The target, a DUF3617 family protein from Oxalobacteraceae, poses a mixed chemical problem. Its strands display charged and aromatic side chains, while the neighboring loops combine acidic residues, hydrophobic patches and exposed backbone. A binder must cover this surface while replacing the hydrogen bonds that its polar groups lose to water. Here the binder is a nanobody, numbered sequentially along its chain, with binding loops CDR1, CDR2 and CDR3.

Target: MKHTFIALPFIAAFTALAHGASAWEWILRPADMKYVIYGGELGDPYTPTSHDVHAAFYIRGQAAKEMFKAMGPDKKSECFIEKDGRIREKEHVTCRFRPSQGYECDFGFDLTTGKSIGGSIC

Starting nanobody: QVQLVESGGGLVQPGGSLRLSCAASGFTFSKRIMSWVRQAPGEGFEWVSSISLSGRARDGDSAKGRFTTSRDDAKNTLYLQMSNLQPEDTGVYYCATTDFGIIDFDGFSWGQGTQVTVSS

This is the structural model for those sequences.
Amino acid sequence: MKHTFIALPFIAAFTALAHGASAWEWILRPADMKYVIYGGELGDPYTPTSHDVHAAFYIRGQAAKEMFKAMGPDKKSECFIEKDGRIREKEHVTCRFRPSQGYECDFGFDLTTGKSIGGSIC
Amino acid sequence: QVQLVESGGGLVQPGGSLRLSCAASGFTFSKRIMSWVRQAPGEGFEWVSSISLSGRARDGDSAKGRFTTSRDDAKNTLYLQMSNLQPEDTGVYYCATTDFGIIDFDGFSWGQGTQVTVSS
């Protein structure tokens, strides 16, 4: 009797040698994101209409960490509520590090114009 | 640093009323959307209501028509007026806030909660 072995493809294990900066790659990566479509303002939202419609996006995890690292330096903010939290901001993009929650970033758009408007209330 | 202290819970008969309060400090209260959430015994968290910076409330399904949410920015205090309470409203009620102003995003700051018990 001949035994037939099904050859499975070997998946090479990638071993990370250090927790420092990794080599840059031009690839798409998955991201942990939530969004909202709204009318009015984030602090006082309404049902959107064709003439009053915005989007806000909230990203977490590795993507937020990489954005935060790219956006230095830290800034002070009276709106930040967690001890030892850090905030970085460029125009309407805001990223935060909170010891309890990790990295988070927000940004948004006026969908009638495409202009950046941010995603934070305070 | 941030403190949220809920009060006003207690034991009440079905059909009764309670007014919950949440005293806030350590942040700019008037620049935060504030929320009430609750947890029934053995259940997950349920969103009860949120209130905008201008004082406009948005209620969850369980709260519509029975609960009124308000804020007093001068006193840094959030309120929940509950009426026609039923046994299924039993649970711990928390006030909550977040930097983002979006109620269903992780990262809420929470109070210790106040117990509401509805039974005959």

All structures and binding outcomes below are computed, and none has been tested experimentally. Each variant is built on, and compared with, the best design so far, called the working design.

## Variant 1: Asp104 and Phe105

In CDR3, Asp104 to Asn accompanies Phe105 to Tyr. Both original residues only graze target Lys34. With these replacements, the modelled complex seems just as tightly bound. Asn104 still brushes that lysine and Tyr105 finds no lasting partner, suggesting that little is at stake here.

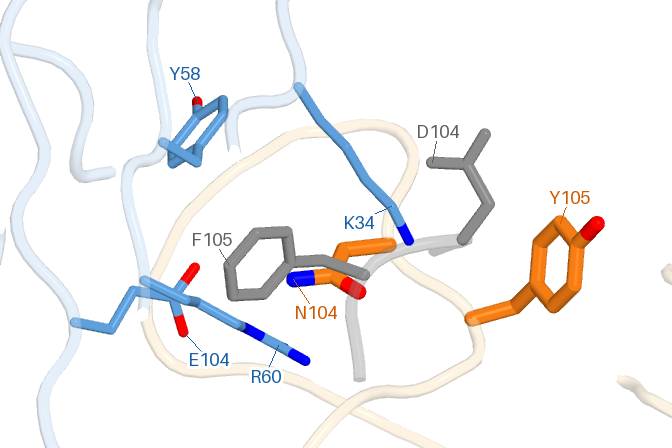
Asp104 to Asn and Phe105 to Tyr near target Lys34, with old side chains gray, new ones orange and target residues blue. These views use one predicted model apiece and draw its polar contacts as dashes; only those that persist from model to model count as bonds in the text.

## Variant 2: Ser52

The replacement is Ser52 to Lys in CDR2, where serine lies against target Asp44 and hydrogen-bonds to it. If this change is made, predicted binding goes down. No reliable pose emerges. Although lysine complements the acid's charge, it is probably too long for serine's place.

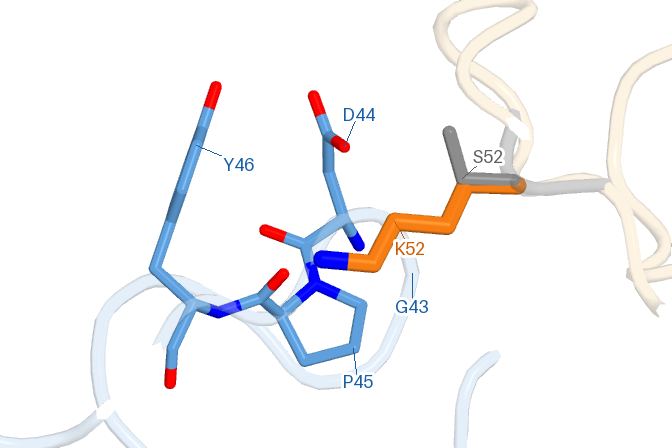
Ser52 to Lys, overlaid on the earlier pose beside target Asp44 and Pro45.

## Variant 3: Ser54, Arg56 and Asp106

Ser54 to Phe and Arg56 to Ile in CDR2 join Asp106 to Asn in CDR3. Ser54 hydrogen-bonds to target Asp44. Arg56 forms a salt bridge with that acid, bonds to the target backbone at Asp44 and Pro45, and rests on target Tyr46. Asp106 only skims target Arg60 and Gln101.

The model rates this a much poorer binder than the working design, and its pose is uncertain. Stripping the acid of polar partners is a plausible cause, though the replacements cannot be judged separately.

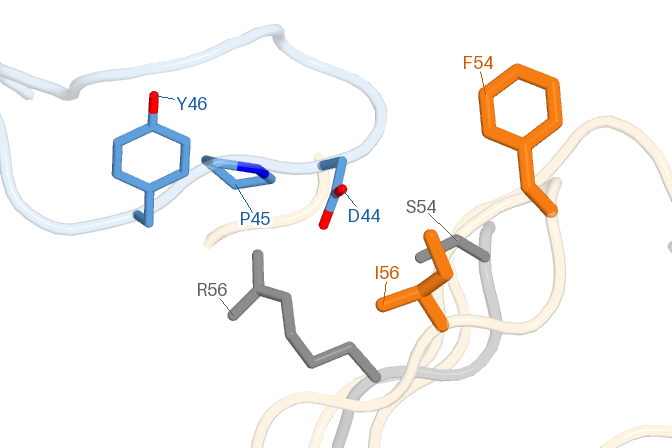
Ser54 to Phe and Arg56 to Ile beside target Asp44, Pro45 and Tyr46.

## Variant 4: Lys31

Lys31 to Arg alters a CDR1 residue in slight contact with target Ile121 and Cys122. Following this replacement, predicted binding is essentially unaltered. Arginine settles against Cys122, apparently an equivalent use of a long, basic side chain.

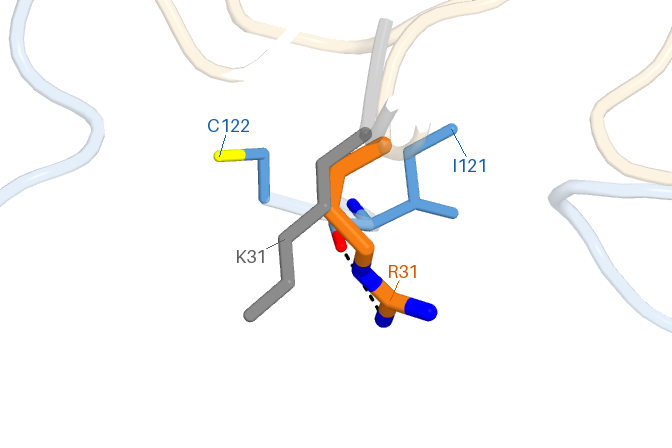
Lys31 to Arg near target Ile121 and Cys122.

## Variant 5: Ser52, Asp99 and Phe105

Ser52 to Arg is combined with Asp99 to Asn and Phe105 to Ser. Ser52 bonds to target Asp44, and Phe105 grazes target Lys34. Asp99, in CDR3, rests against target Ile81 and forms salt bridges with target Arg96 and Arg98.

In brief, the prediction is far worse. The complex has no dependable pose. Another long side chain at position 52 is suspect, but the other replacements may contribute.

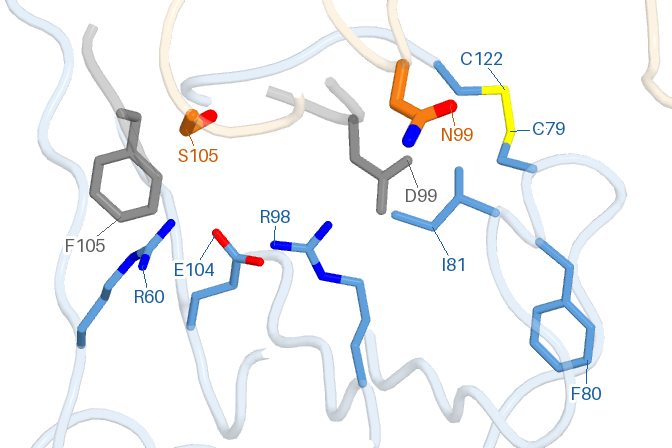
Asp99 to Asn and Phe105 to Ser, with target Arg60, Ile81 and Arg98.

## Variant 6: Leu53 and Phe105

Leu53 to Thr comes with Phe105 to Asp. Leu53, in CDR2, covers target Gly43 and Ile121 and shares a backbone hydrogen bond with Gly43, while Phe105 skims target Lys34. In predicted binding, this variant is unchanged. Thr53 keeps the backbone bond and adds its own bond to Gly43, perhaps offsetting the lost Ile121 contact. Asp105 makes no stable contact.

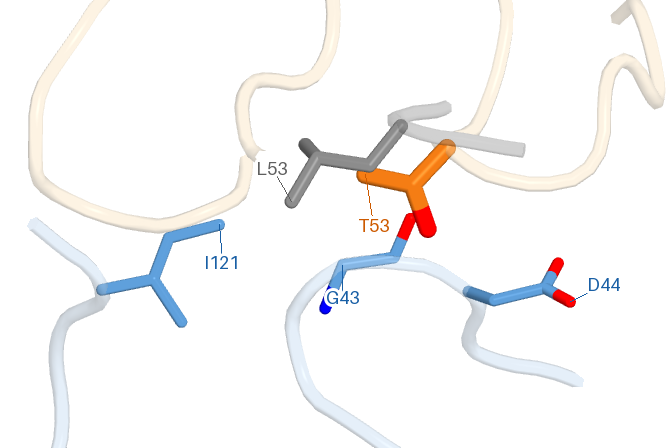
Leu53 to Thr beside target Gly43, Asp44 and Ile121.

## Variant 7: Asp99 and Ile102

Asp99 to Val and Ile102 to Trp both lie in CDR3. The aspartate pairs with target Arg96 and Arg98, and the isoleucine leans on target Tyr58. With both replacements, the modelled complex seems about as tightly bound. Val99 makes a backbone hydrogen bond with target Ile121, and Trp102 reaches target Pro45. The salt bridges thus appear replaceable.

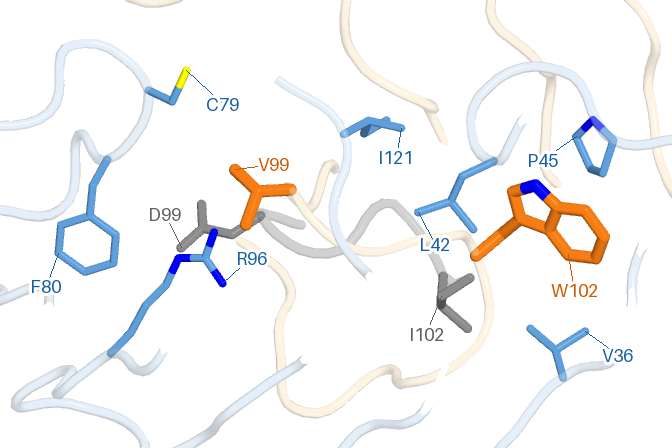
Asp99 to Val and Ile102 to Trp, with target Pro45, Arg96 and Ile121.

## Variant 8: Phe27

Phe27 to Trp enlarges a CDR1 ring that rests on target Ile81. If this replacement is made, predicted binding goes up, and the variant becomes the working design.

Trp27 itself only brushes target Phe80. Elsewhere, binder Asp99 gains packing against target Phe80 and Arg98 but loses its salt bridge to Arg96, and binder Ile102 meets target Leu42. The benefit may therefore be indirect, arising from a shift in how the loops sit.

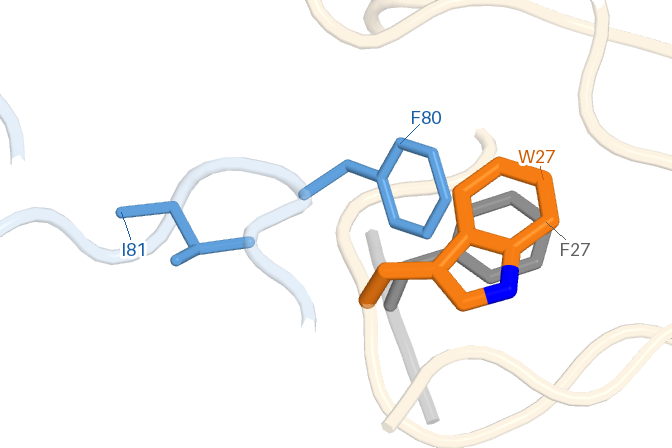
Phe27 to Trp near target Phe80 and Ile81.

## Variant 9: Arg32

Arg32 to Phe replaces a CDR1 residue that now lies against target Cys122. The model places this variant on par with the working design. The ring covers target Cys79, Ile81 and Cys122, a suitably hydrophobic patch. However, binder Ser109 loses a hydrogen bond to target Arg98, and gains and losses may cancel.

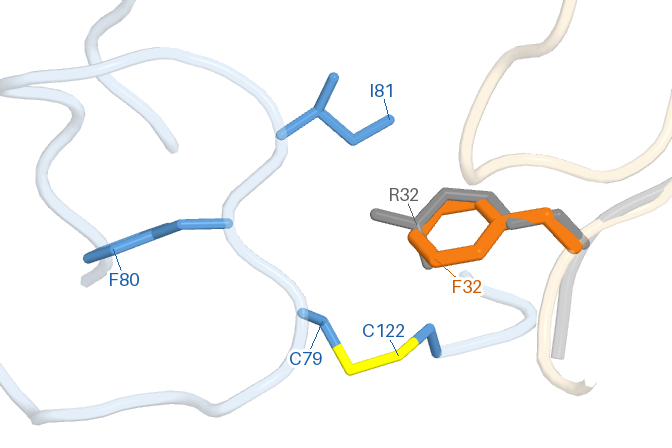
Arg32 to Phe among target Cys79, Phe80, Ile81 and Cys122.

## Variant 10: Lys31

The replacement is Lys31 to Pro, at a lysine now resting on target Cys122. Following this change, predicted binding is reduced. Proline makes no lasting contact, binder Asp99 loses packing on target Phe80 and Arg98, and binder Ser109 loses its bond to Arg98. Proline probably lacks the reach of lysine or arginine and may constrain the loop.

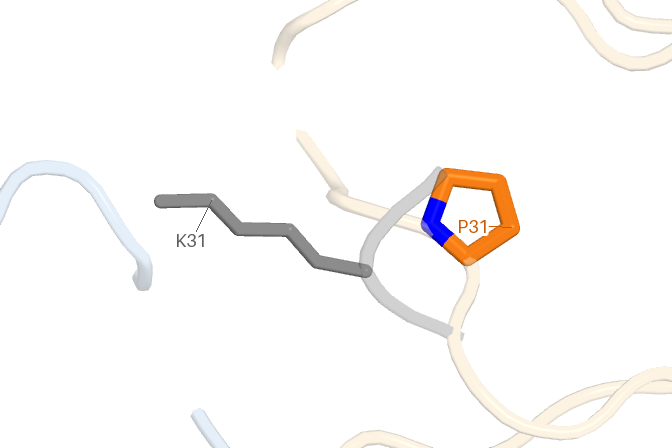
Lys31 to Pro, with the old binder overlaid on the new pose and no target residue close enough to draw.

## Variant 11: Arg32 and Arg58

Arg32 to Phe returns alongside Arg58 to Phe in CDR2. Arg32 touches target Cys122, whereas Arg58 has no consistent partner. In a word, the prediction is better, and both replacements enter the working design.

Phe32 covers target Ile81 and Cys122, and Phe58 lies on target Pro45, although some polar contacts to target Arg98 disappear. Because Phe32 alone was neutral, Phe58 appears to supply the gain, at least in this pairing. Aromatic rings commonly pack well on proline.

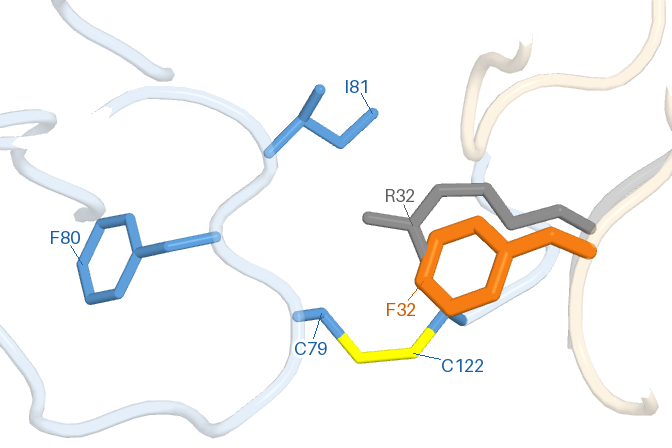
Arg32 to Phe beside target Ile81 and Cys122.

## Variant 12: Trp27, Asp99 and Ile102

Trp27 to Phe restores the original ring, together with Asp99 to Asn and Ile102 to Ala. Trp27 now has no steady partner, and Ile102 touches target Val36. Asp99 rests on target Ile81, pairs with target Arg96 and shares a backbone bond with target Ile121.

In predicted binding, the variant is improved, and it becomes the working design. Asn99 keeps the Ile121 bond, packs against target Arg96 and Cys122, and hydrogen-bonds to the target backbone at Cys79 and Cys122. Ala102 still reaches Val36, while Phe27 grazes target Phe80. An amide, able to donate and accept hydrogen bonds, plausibly suits exposed backbone, but its contribution is not isolated.

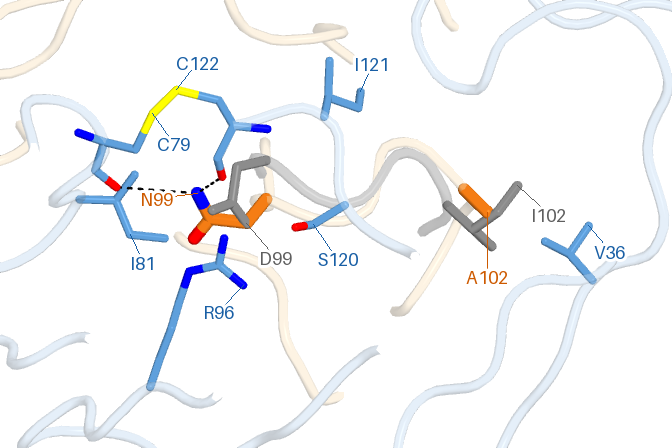
Asp99 to Asn and Ile102 to Ala, with target Val36, Cys79, Arg96 and Cys122.

## Variant 13: Phe32 and Ser52

Phe32 to Val accompanies Ser52 to Lys. The ring covers target Ile81 and Cys122, and the serine bonds to target Asp44. With these replacements, the modelled complex seems far more loosely bound.

Lys52 does form a salt bridge with Asp44, but binder Ser54 loses its bond to that acid and binder Arg56 its bond to target Pro45. Val32 touches target Phe80 instead, and binder Val2 leaves Ile81. One new ion pair apparently cannot repay disruption around both loops.

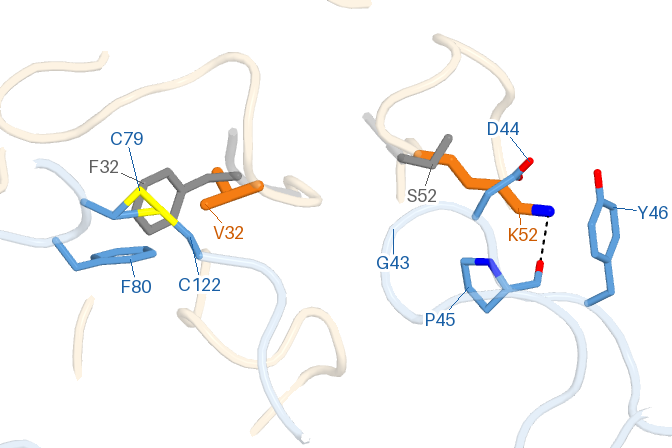
Phe32 to Val and Ser52 to Lys, with target Asp44, Pro45, Phe80 and Cys122.

## Variant 14: Phe32 and Asn99

Phe32 to Ser is paired with Asn99 to Asp. Phe32 lies on target Ile81 and Cys122, and Asn99 bonds to the nearby target backbone. If both changes are made, predicted binding goes down sharply.

Asp99 regains salt bridges with target Arg96 and Arg98 but gives up the backbone bonds. Ser32 finds no stable contact, and binder Lys31 leaves Cys122. Releasing the target's chain end is a likely cause, to which either replacement may contribute.

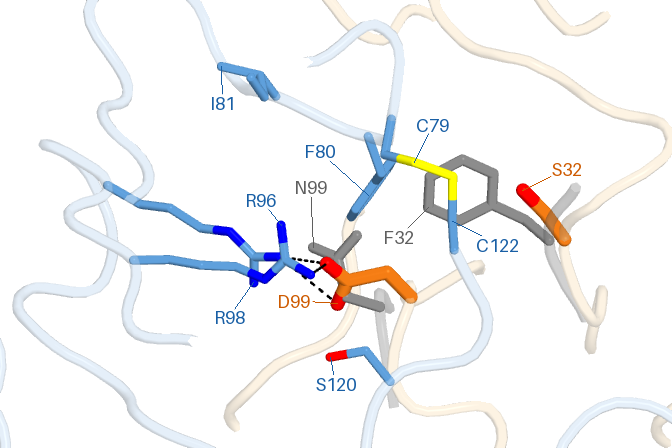
Phe32 to Ser and Asn99 to Asp, with target Ile81, Arg96, Arg98 and Cys122.

## Variant 15: Leu53

Leu53 to Ile reshapes the side chain covering target Gly43 and Ile121. The model ranks this variant level with the working design. Ile53 trades Ile121 for target Asp44, and binder Asp104 gains contact with target Lys34. As with threonine, the backbone bond to Gly43 survives, which may explain the tolerance.

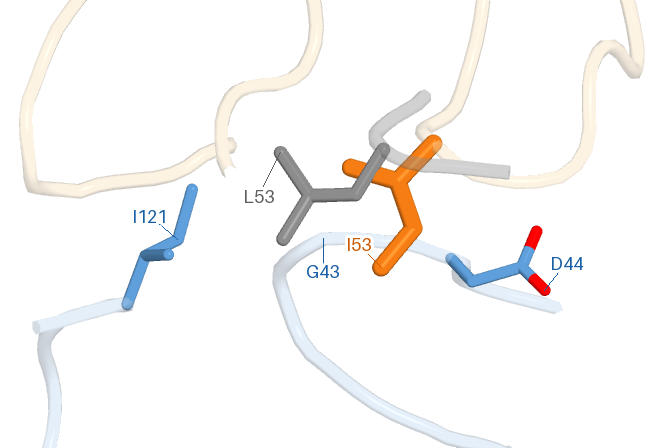
Leu53 to Ile beside target Gly43, Asp44 and Ile121.

## What the target favors

The best design is variant 12, which differs from the start by Arg32 to Phe, Arg58 to Phe, Asp99 to Asn and Ile102 to Ala. Its predicted binding is far better than the starting nanobody's, although the interface is modelled with only moderate confidence.

Final nanobody: QVQLVESGGGLVQPGGSLRLSCAASGFTFSKFIMSWVRQAPGEGFEWVSSISLSGRAFDGDSAKGRFTTSRDDAKNTLYLQMSNLQPEDTGVYYCATTNFGAIDFDGFSWGQGTQVTVSS

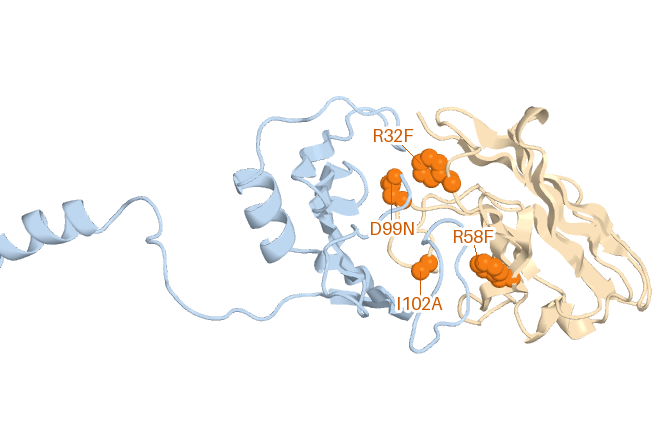
The final complex, with the target pale blue, the binder pale orange and side chains differing from the start as orange spheres.

The predictions favor small hydroxyl side chains at binder positions 52 and 54, with Arg56, around target Asp44. They also favor an aromatic ring at binder position 58 over target Pro45. At the target's chain end, the preferred combination is a long side chain at binder position 31, phenylalanine at 32 and asparagine at 99.

Binder Phe100 lies on target Tyr58, Glu104 and Asp106, and binder Asp104 and Asp106 pair with target Lys34 in the final model, but the value of these contacts is not established. Binder positions 53, 102 and 105 appear tolerant.

The predictions argue against long basic residues at binder position 52, proline at 31, and combinations that shrink Phe32 or strip target Asp44 of its polar partners. On this surface, they favor close packing and well-placed hydrogen bonds over simply adding opposite charges.